# Side-chain edits in a minibinder against a Cyclobacterium lipocalin-like protein

The target was a lipocalin-like domain-containing protein from Cyclobacterium.

Target sequence: MKTSLYSIFLLALLLTGSCTSDADSEKPVLVLANTEWELLEATLIGRGTVEVPGSSTRVPVNIDGVGQDYDMSLTFSDGDQLVAATGRFVFDVSVSALGVPLQSERIPVQGVEIFSGNWELLGDELVITDNEEVVRLDIVDNSETMLKLNGAIDASDFESLQEEGLTVSESSIEIVLVK

Starting binder sequence: SEEELGKFFQEKIKSEDPEDLEEFLEEMEEELEEYFEENGLGEVTEEEREEFQYIVKQGRKLYKKKKNQ

This is the structural model for those sequences.
């Protein structure tokens, strides 16, 4: 039996945070062309493991990112289907086990590095392509003035945390844009 | 509850004058063993003890780093 300390706490956390968000399929028509949106909120939720130095033991961890210092705008154009982002925000990322933070890092995020390229709406997805990189974001909710997006990401892109033995098994980002 | 145990660990990691790490670790391990007993989870394994010790040591290291800037 591979019962571990963390199975207990992870199950409890899932139960307390298992409120199902009902992003029902009925959404207003989303019009992005020739619009400008401001980043209001960004959060990251993930799971992984970290290696205990000098041991074959790995510790399960939660990865939590909270955006701060928001100053980012996204402009979607129609003719050439380009999204251009200006500005930045900061992700305050924490890796924790049993509610105890083990590692943390403040990561500046430049909009031009993530949200620039050709945009497309494919069903319920916003797809942004920049050369070889493709960012896929589910449209979770929208109104005339709000757009909530969610996409899977690889938290191992956080190099300093990765250098301390972090292995990400699952992570996602949620973004709220307003105009 | 699990939430209460997590809060206990966090408060102990942040205590102002933890000068004896070994005694501190013993105290935290006793709470873990008590939790296992109360919930019928068996004895704490060596792997679980190593995981726990790492969590406590690393959590305190990060806390002291932030406190000292």
């Amino acid at each position: 039996m591979k019962t571990s300390l963390y199975s207990i706490f992870l199950l409890a956390l899932l139960l307390t945070g298992s409120c199902t968000s009902d992003a029902d399929s009925e959404k207003p028509v989303l019009v992005l062309a020739n619009t400008e949106w401001e980043l209001l909120e960004a959060t990251l939720i993930g799971r992984g493991t970290v290696e205990v130095p000098g041991s074959s033991t790995r510790v399960p961890v939660n990865i939590d990112g909270v955006g701060q210092d928001y100053d980012m705008s996204l402009t979607f154009s129609d003719g050439d289907q380009l999204v251009a982002a200006t500005g930045r925000f900061v992700f305050d990322v924490s890796v924790s086990a049993l509610g105890v933070p083990l590692q943390s890092e403040r990561i500046p995020v430049q909009g031009v590095e993530i949200f620039s390229g050709n945009w497309e709406l494919l069903g319920d997805e916003l797809v942004i392509t920049d050369n070889e990189e493709v960012v896929r974001l589910d449209i979770v909710d929208n109104s005339e003035t709000m757009l909530k997006l969610n996409g899977a990401i690889d938290a191992s892109d956080f190099e300093s945390l990765q250098e301390e033995g972090l292995t990400v098994s699952e992570s996602s980002i949620e973004i709220v844009l307003v105009k | 509850s699990e939430e209460e145990l997590g809060k206990f660990f966090q408060e102990k990691i942040k205590s102002e004058d933890p000068e004896d790490l070994e005694e501190f670790l013993e105290e935290m391990e006793e709470e873990l063993e008590e939790y296992f007993e109360e919930n019928g989870l068996g004895e704490v394994t060596e792997e679980e003890r190593e995981e726990f010790q790492y969590i406590v040591k690393q959590g305190r290291k990060l806390y002291k780093k932030k406190k000292n800037q």

All structures and binding effects here were computed rather than measured, and they may be mistaken.

## 1. F9->I

Following F9->I, the complex was predicted to bind far more weakly than the reference, meaning the best design so far, here the starting binder. F9, on the binder's first helix, had rested against L98 in a target loop. With isoleucine, the binder could not be placed reliably. Both side chains are hydrophobic, so the reach or flat face of the ring may have mattered. F9 was kept.

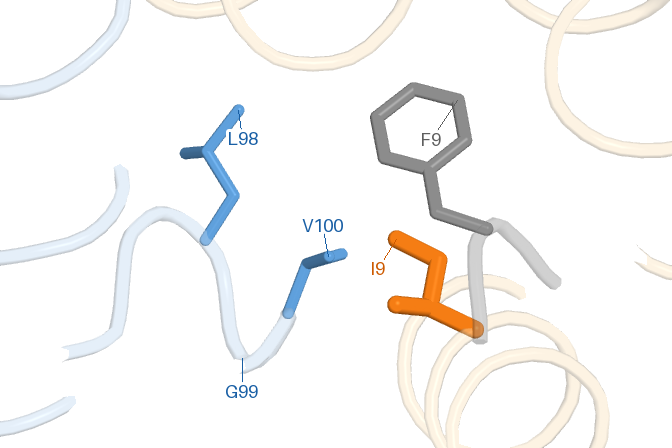
F9->I, overlaid on the earlier pose near target L98, G99 and V100, with the old side chain gray, the new one orange and target residues blue. Throughout, dashed lines are the polar contacts of just the one model drawn; only those that persist from model to model count as bonds in the text.

## 2. L62->F

The predicted affinity conferred by L62->F exceeded that of the reference. On the binder's third helix, leucine and phenylalanine both lay along target strand residues P101, L102 and Q103. Binder Q10 and Y63 gained contact with target P101, while Q10 eased away from target G99 and binder I55 from target L102. A ring can cover a strand broadly, but with its partners unchanged, the benefit may have come from the surrounding adjustments. This design became the reference.

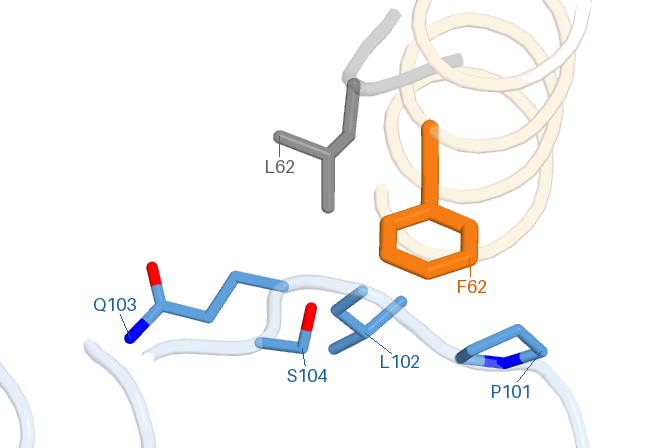
L62->F beside target P101, L102, Q103 and S104.

## 3. Q58->K

For Q58->K, the prediction was binding greatly weakened relative to the reference. Q58, on the third helix, had touched target L102, and in the starting complex it had also hydrogen-bonded to that residue's backbone. The lysine design had no dependable binding position. A neutral amide plausibly suited this spot better than a positive charge beside a hydrophobic side chain. The edit was dropped.

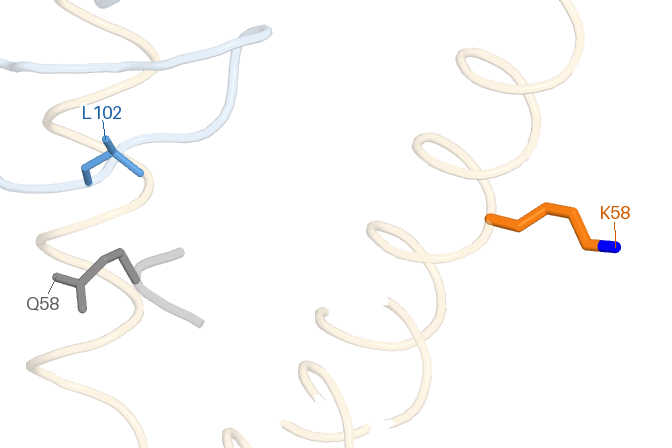
Q58->K, overlaid on the earlier pose next to target L102.

## 4. Q10->Y

In the presence of Q10->Y, modelled binding appeared sharply diminished. Q10, on the first helix, had formed a hydrogen bond to the backbone of target G99 and leaned against target P101. No trustworthy arrangement emerged with tyrosine. Its rigid ring may have been unable to fit where a slender, flexible side chain had reached the backbone. The reference kept Q10.

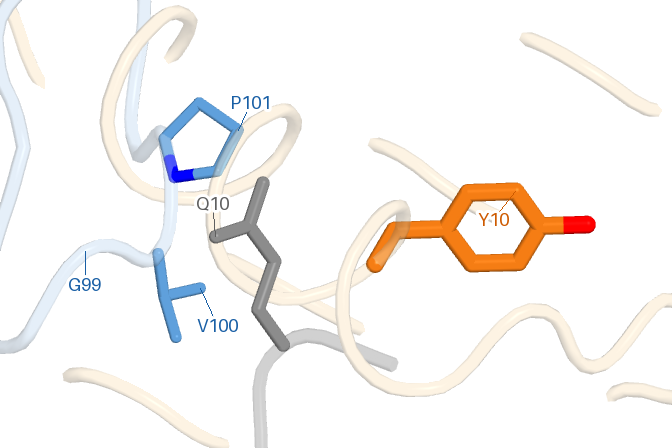
Q10->Y, overlaid on the earlier pose near target G99, V100 and P101.

## 5. I13->A

With I13->A present, the binder's hold on the target was expected to loosen. I13, on the first helix, had met target V100, whereas alanine made no lasting contact. The binder settled differently, bringing its F9 against target V100 and its F62 against target S104. Those additions apparently did not repay the loss of a hydrophobic side chain long enough to reach the valine. I13 stayed.

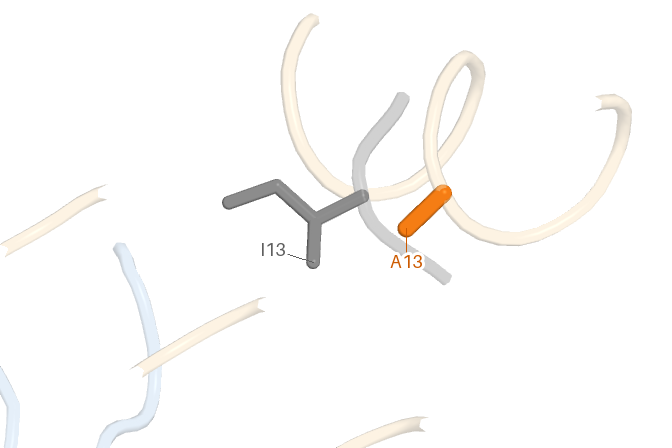
I13->A, with the old binder overlaid on the new pose and no target residue near enough to draw.

## 6. I55->L

Following I55->L, the complex showed severely impaired binding in the prediction. I55, on the third helix, had nestled among target V59, A97, L98 and V100, and the leucine design could not be positioned with any certainty. Leucine has the same volume as isoleucine but branches one carbon farther from the backbone. This hydrophobic patch therefore seemed sensitive to shape, and I55 was retained.

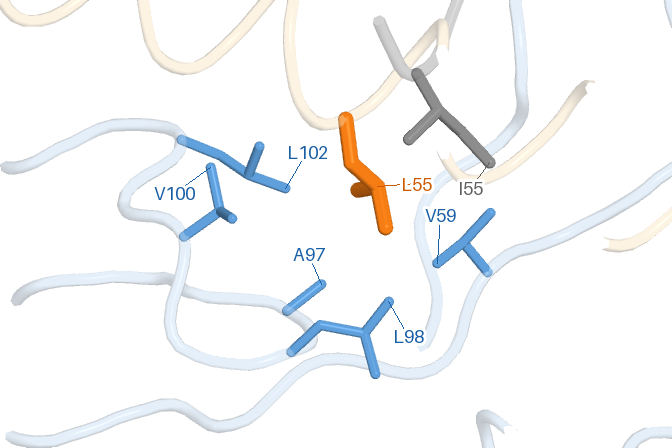
I55->L among target V59, A97, L98, V100 and L102.

## 7. E50->Q

The computed affinity conferred by E50->Q trailed that of the reference by a wide margin. E50, on the third helix, had hydrogen-bonded to S55 and T57 in a target loop. With glutamine, the binder's placement became uncertain. Glutamine is nearly the same shape, but a charged carboxylate accepts hydrogen bonds from hydroxyls more strongly than an amide does, which may explain the difference. The edit was discarded.

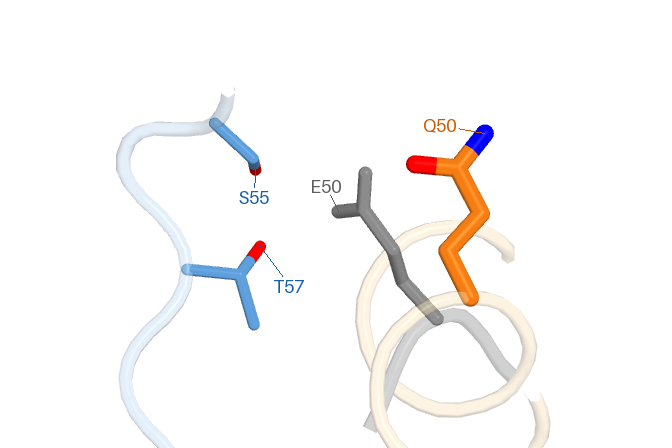
E50->Q, overlaid on the earlier pose beside target S55 and T57.

## 8. E51->M

For E51->M, the prediction was improved binding relative to the reference. Both side chains at this third-helix position lay against target V59. The binder moved somewhat, and its Q10 lost touch with target P101. Methionine probably helped by offering the valine a flexible, nonpolar partner in place of a charge that is costly to shield from water. The new reference carried E51->M + L62->F.

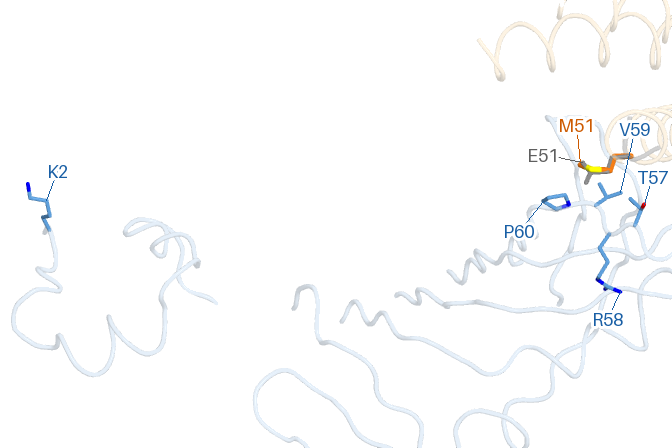
E51->M near target T57, R58, V59 and P60.

## 9. Q10->R

In the presence of Q10->R, predicted binding appeared essentially unaffected. Arginine preserved glutamine's hydrogen bond to the backbone of target G99, while its other contact moved from target G99 and V100 to P101. Set beside the tyrosine result, this suggested that binder position 10 accepted flexible hydrogen-bond donors, charged or neutral. With nothing gained, Q10 remained.

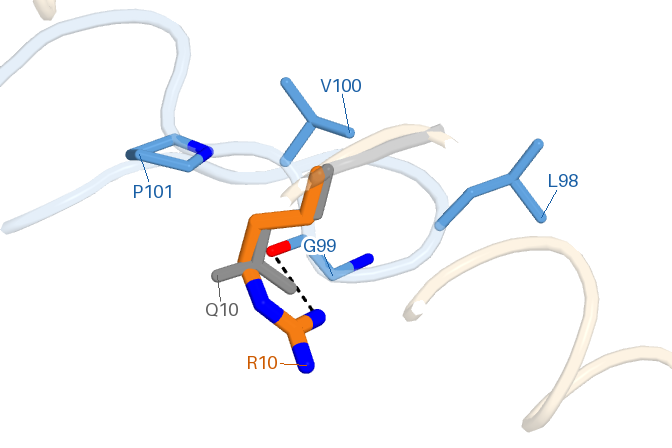
Q10->R beside target L98, G99, V100 and P101.

## 10. Y54->W

With Y54->W present, the binder's grip was predicted to slacken. Y54, on the third helix, had covered target V50, V52, P53 and V59. Tryptophan kept these partners and also reached target L102. Elsewhere, binder Q10 gained target P101 but lost its hydrogen bond to G99, binder Q58 left target L102, and binder E50 no longer lay snugly against target T57. The larger ring seemed to win its extra contact at the expense of the wider fit. Y54 was kept.

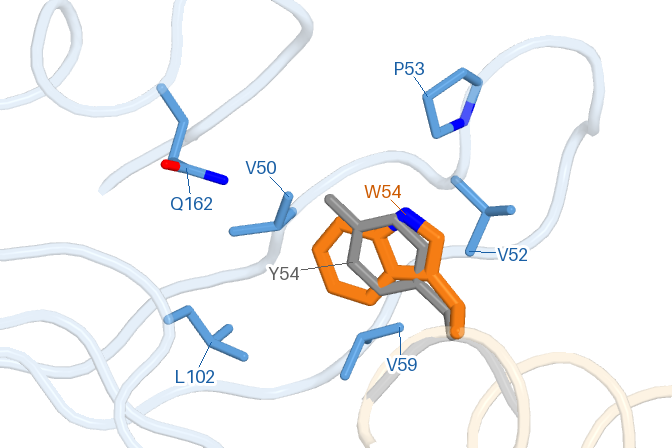
Y54->W near target V50, V52, P53, V59 and L102, with the old binder overlaid on the new pose.

## 11. L32->I

Following L32->I, the modelled complex showed improved binding. Neither side chain at this second-helix position touched the target consistently. Even so, binder F9 gained contact with target L98 and binder F62 with target S104, while binder Y63 left target P101. The edit may have adjusted how the helices sat together, although the contacts did not establish a cause. The reference became L32->I + E51->M + L62->F.

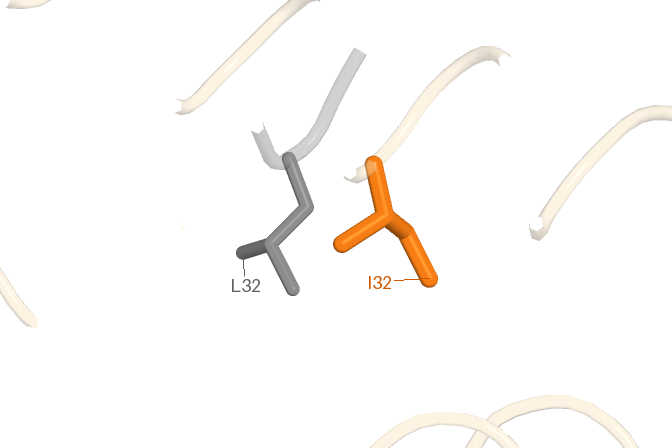
L32->I, with no target residue close enough to be shown.

## 12. F62->L

The predicted affinity conferred by F62->L roughly equalled that of the reference. The restored leucine lay along target P101, L102, Q103 and S104 just as phenylalanine had, and binder Q10 lost contact with target V100. The ring's earlier advantage thus did not reappear once I32 and M51 were in the binder, suggesting that it depended on context. F62 stayed in the reference.

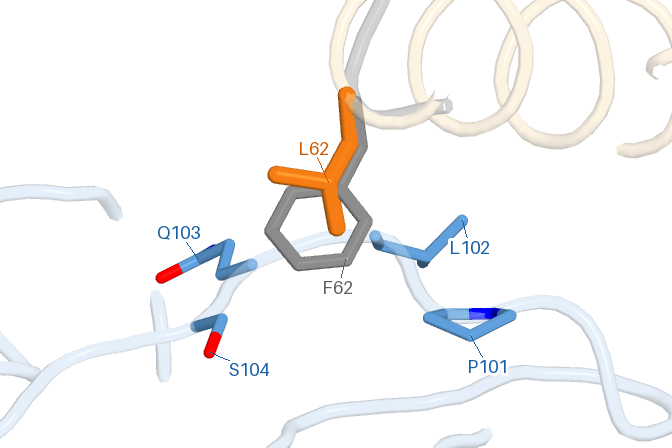
F62->L along target P101, L102, Q103 and S104.

## 13. I13->D

For I13->D, the prediction was binding much weaker than that of the reference. Aspartate failed to keep isoleucine's contact with target V100. Binder E2 and F9 also came away from target L98, and binder Q10 from V100. Like alanine, aspartate removed hydrophobic reach, but it also brought a charge toward a nonpolar surface, which plausibly loosened more of the first helix. The edit was not carried forward.

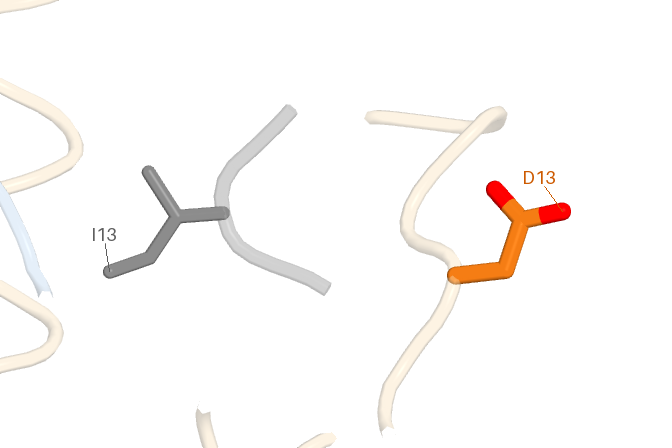
I13->D, with the old binder overlaid on the new pose and no target residue within drawing range.

## 14. G6->S

In the presence of G6->S, computed binding appeared greatly diminished. G6, on the first helix, had only grazed target L98 and V100. Serine pressed against L98 and hydrogen-bonded to its backbone, while binder Q10 lost target V100. The new contacts did not account for the decline. Possibly glycine's lack of a side chain had let the helix approach more closely, and a hydrogen bond could not make up for that. G6 was retained.

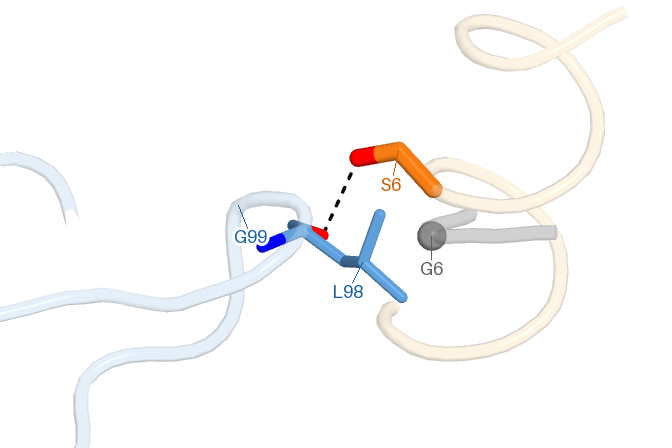
G6->S next to target L98 and G99.

## 15. M51->W

With M51->W present, the binder's hold was expected to loosen considerably. Tryptophan kept methionine's contact with target V59, added target P60 and hydrogen-bonded to the backbone of target R58. Binder Y63 regained target P101, while binder E2 lost target L98. These changes gave no clear reason for so large a drop, though a bulky, rigid ring may have fitted poorly where methionine could bend. M51 remained.

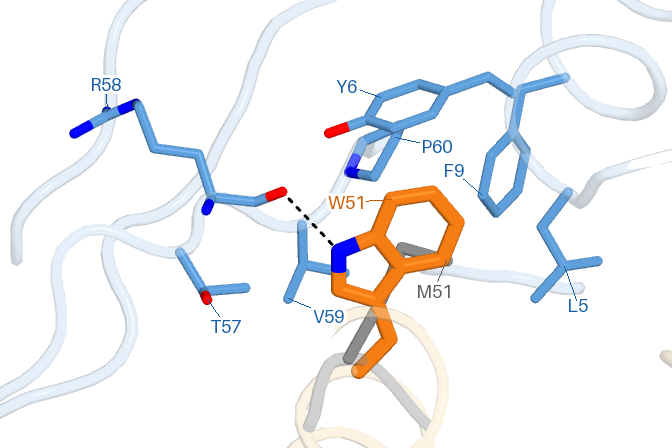
M51->W near target T57, R58, V59 and P60, with the old binder overlaid on the new pose.

## 16. E50->F

Following E50->F, the complex was predicted to show badly impaired binding. Phenylalanine still touched target T57, but glutamate's hydrogen bonds to target S55 and T57 were gone. Together with the glutamine result, this suggested that the loop called for a strong hydrogen-bond acceptor, and that merely filling the space was insufficient. E50 was kept.

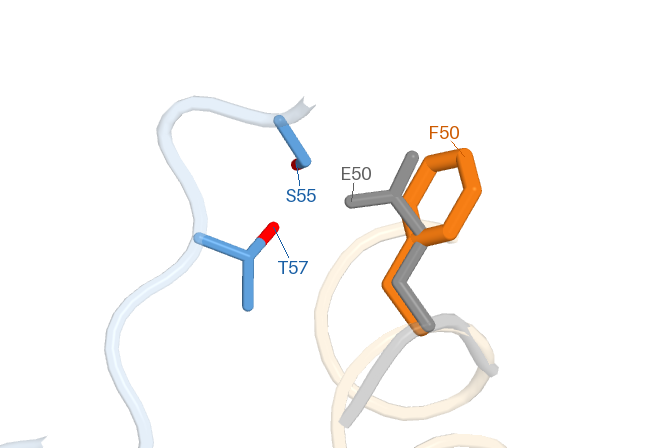
E50->F beside target S55 and T57.

## 17. I55->M

The modelled affinity conferred by I55->M fell short of that of the reference. Methionine retained target A97 and L98 but gave up V59 and V100, while binder Q10 gained a hydrogen bond to the backbone of target L98. As with leucine, being hydrophobic was not enough. Isoleucine's branch near the backbone probably helped it span the patch, and it stayed in the reference.

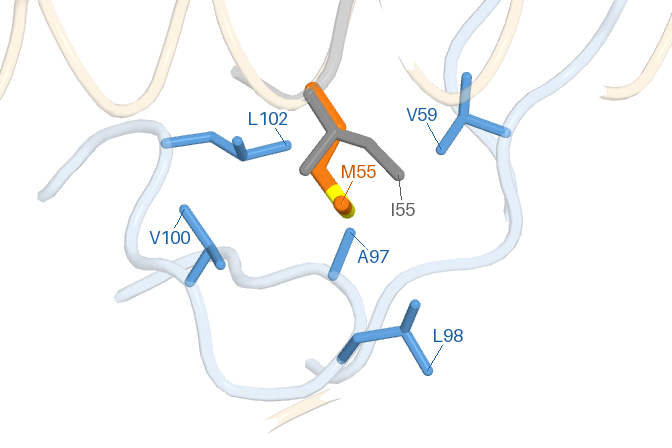
I55->M among target V59, A97, L98, V100 and L102.

## 18. Y54->L

For Y54->L, the prediction was a large weakening of binding relative to the reference. Leucine kept target V50, V52 and V59 but lost P53, and binder Y63 picked up target P101. Aromatic rings often stack well against proline, so that loss may have been costly. Since tryptophan had reached P53 and still fallen short, ring size seemed to matter too. The edit was dropped.

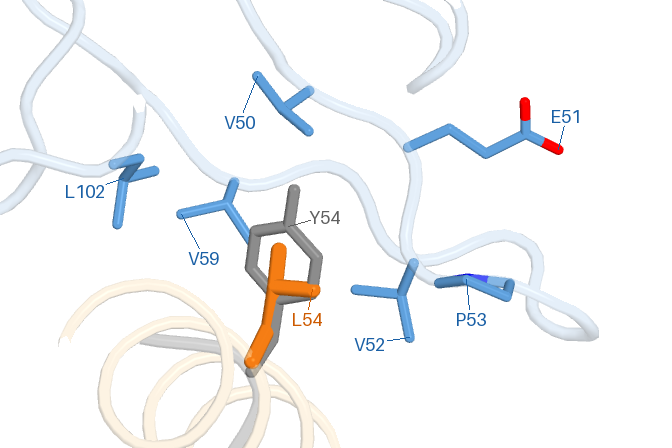
Y54->L near target V50, V52, P53 and V59.

## What the predictions favored

The best design carried L32->I + E51->M + L62->F and was predicted to bind far better than the starting binder, with a confidently modelled interface.

Final binder sequence: SEEELGKFFQEKIKSEDPEDLEEFLEEMEEEIEEYFEENGLGEVTEEEREMFQYIVKQGRKFYKKKKNQ

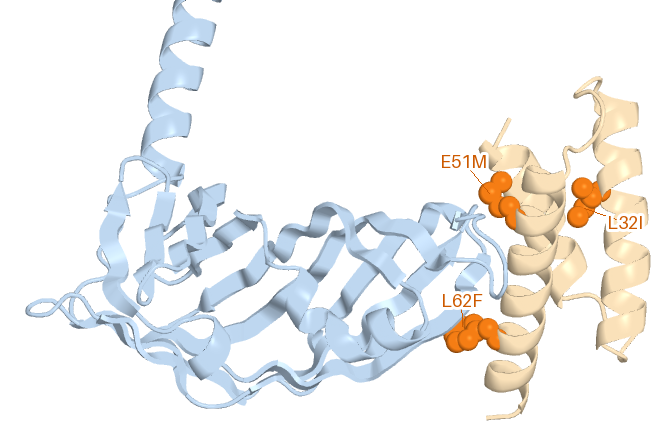
The whole final complex, with the target pale blue, the binder pale orange and the side chains that differ from the start as orange spheres.

The predictions favored closely fitted hydrophobic side chains over the target's V50–V59 and A97–S104 stretches. On the binder's third helix, this meant isoleucine at 55, tyrosine at 54, a flexible methionine at 51, and phenylalanine or, in the final background, leucine at 62. The polar preferences were glutamate at 50, facing target S55 and T57, and glutamine over lysine at 58, beside target L102.

On the binder's first helix, they favored F9 and I13 against target L98 and V100, glycine at 6, and a flexible hydrogen-bond donor at 10. Away from the interface, isoleucine was preferred to leucine at 32.

The changes to avoid, by these predictions, were removing the carboxylate at binder position 50, reshaping I55, shrinking F9, I13 or Y54, adding charge at 13 or 58, and introducing larger rings at 10, 51 or 54. Extra contacts alone were a poor guide, since serine at 6 and tryptophan at 51 each added a hydrogen bond and still greatly weakened predicted binding.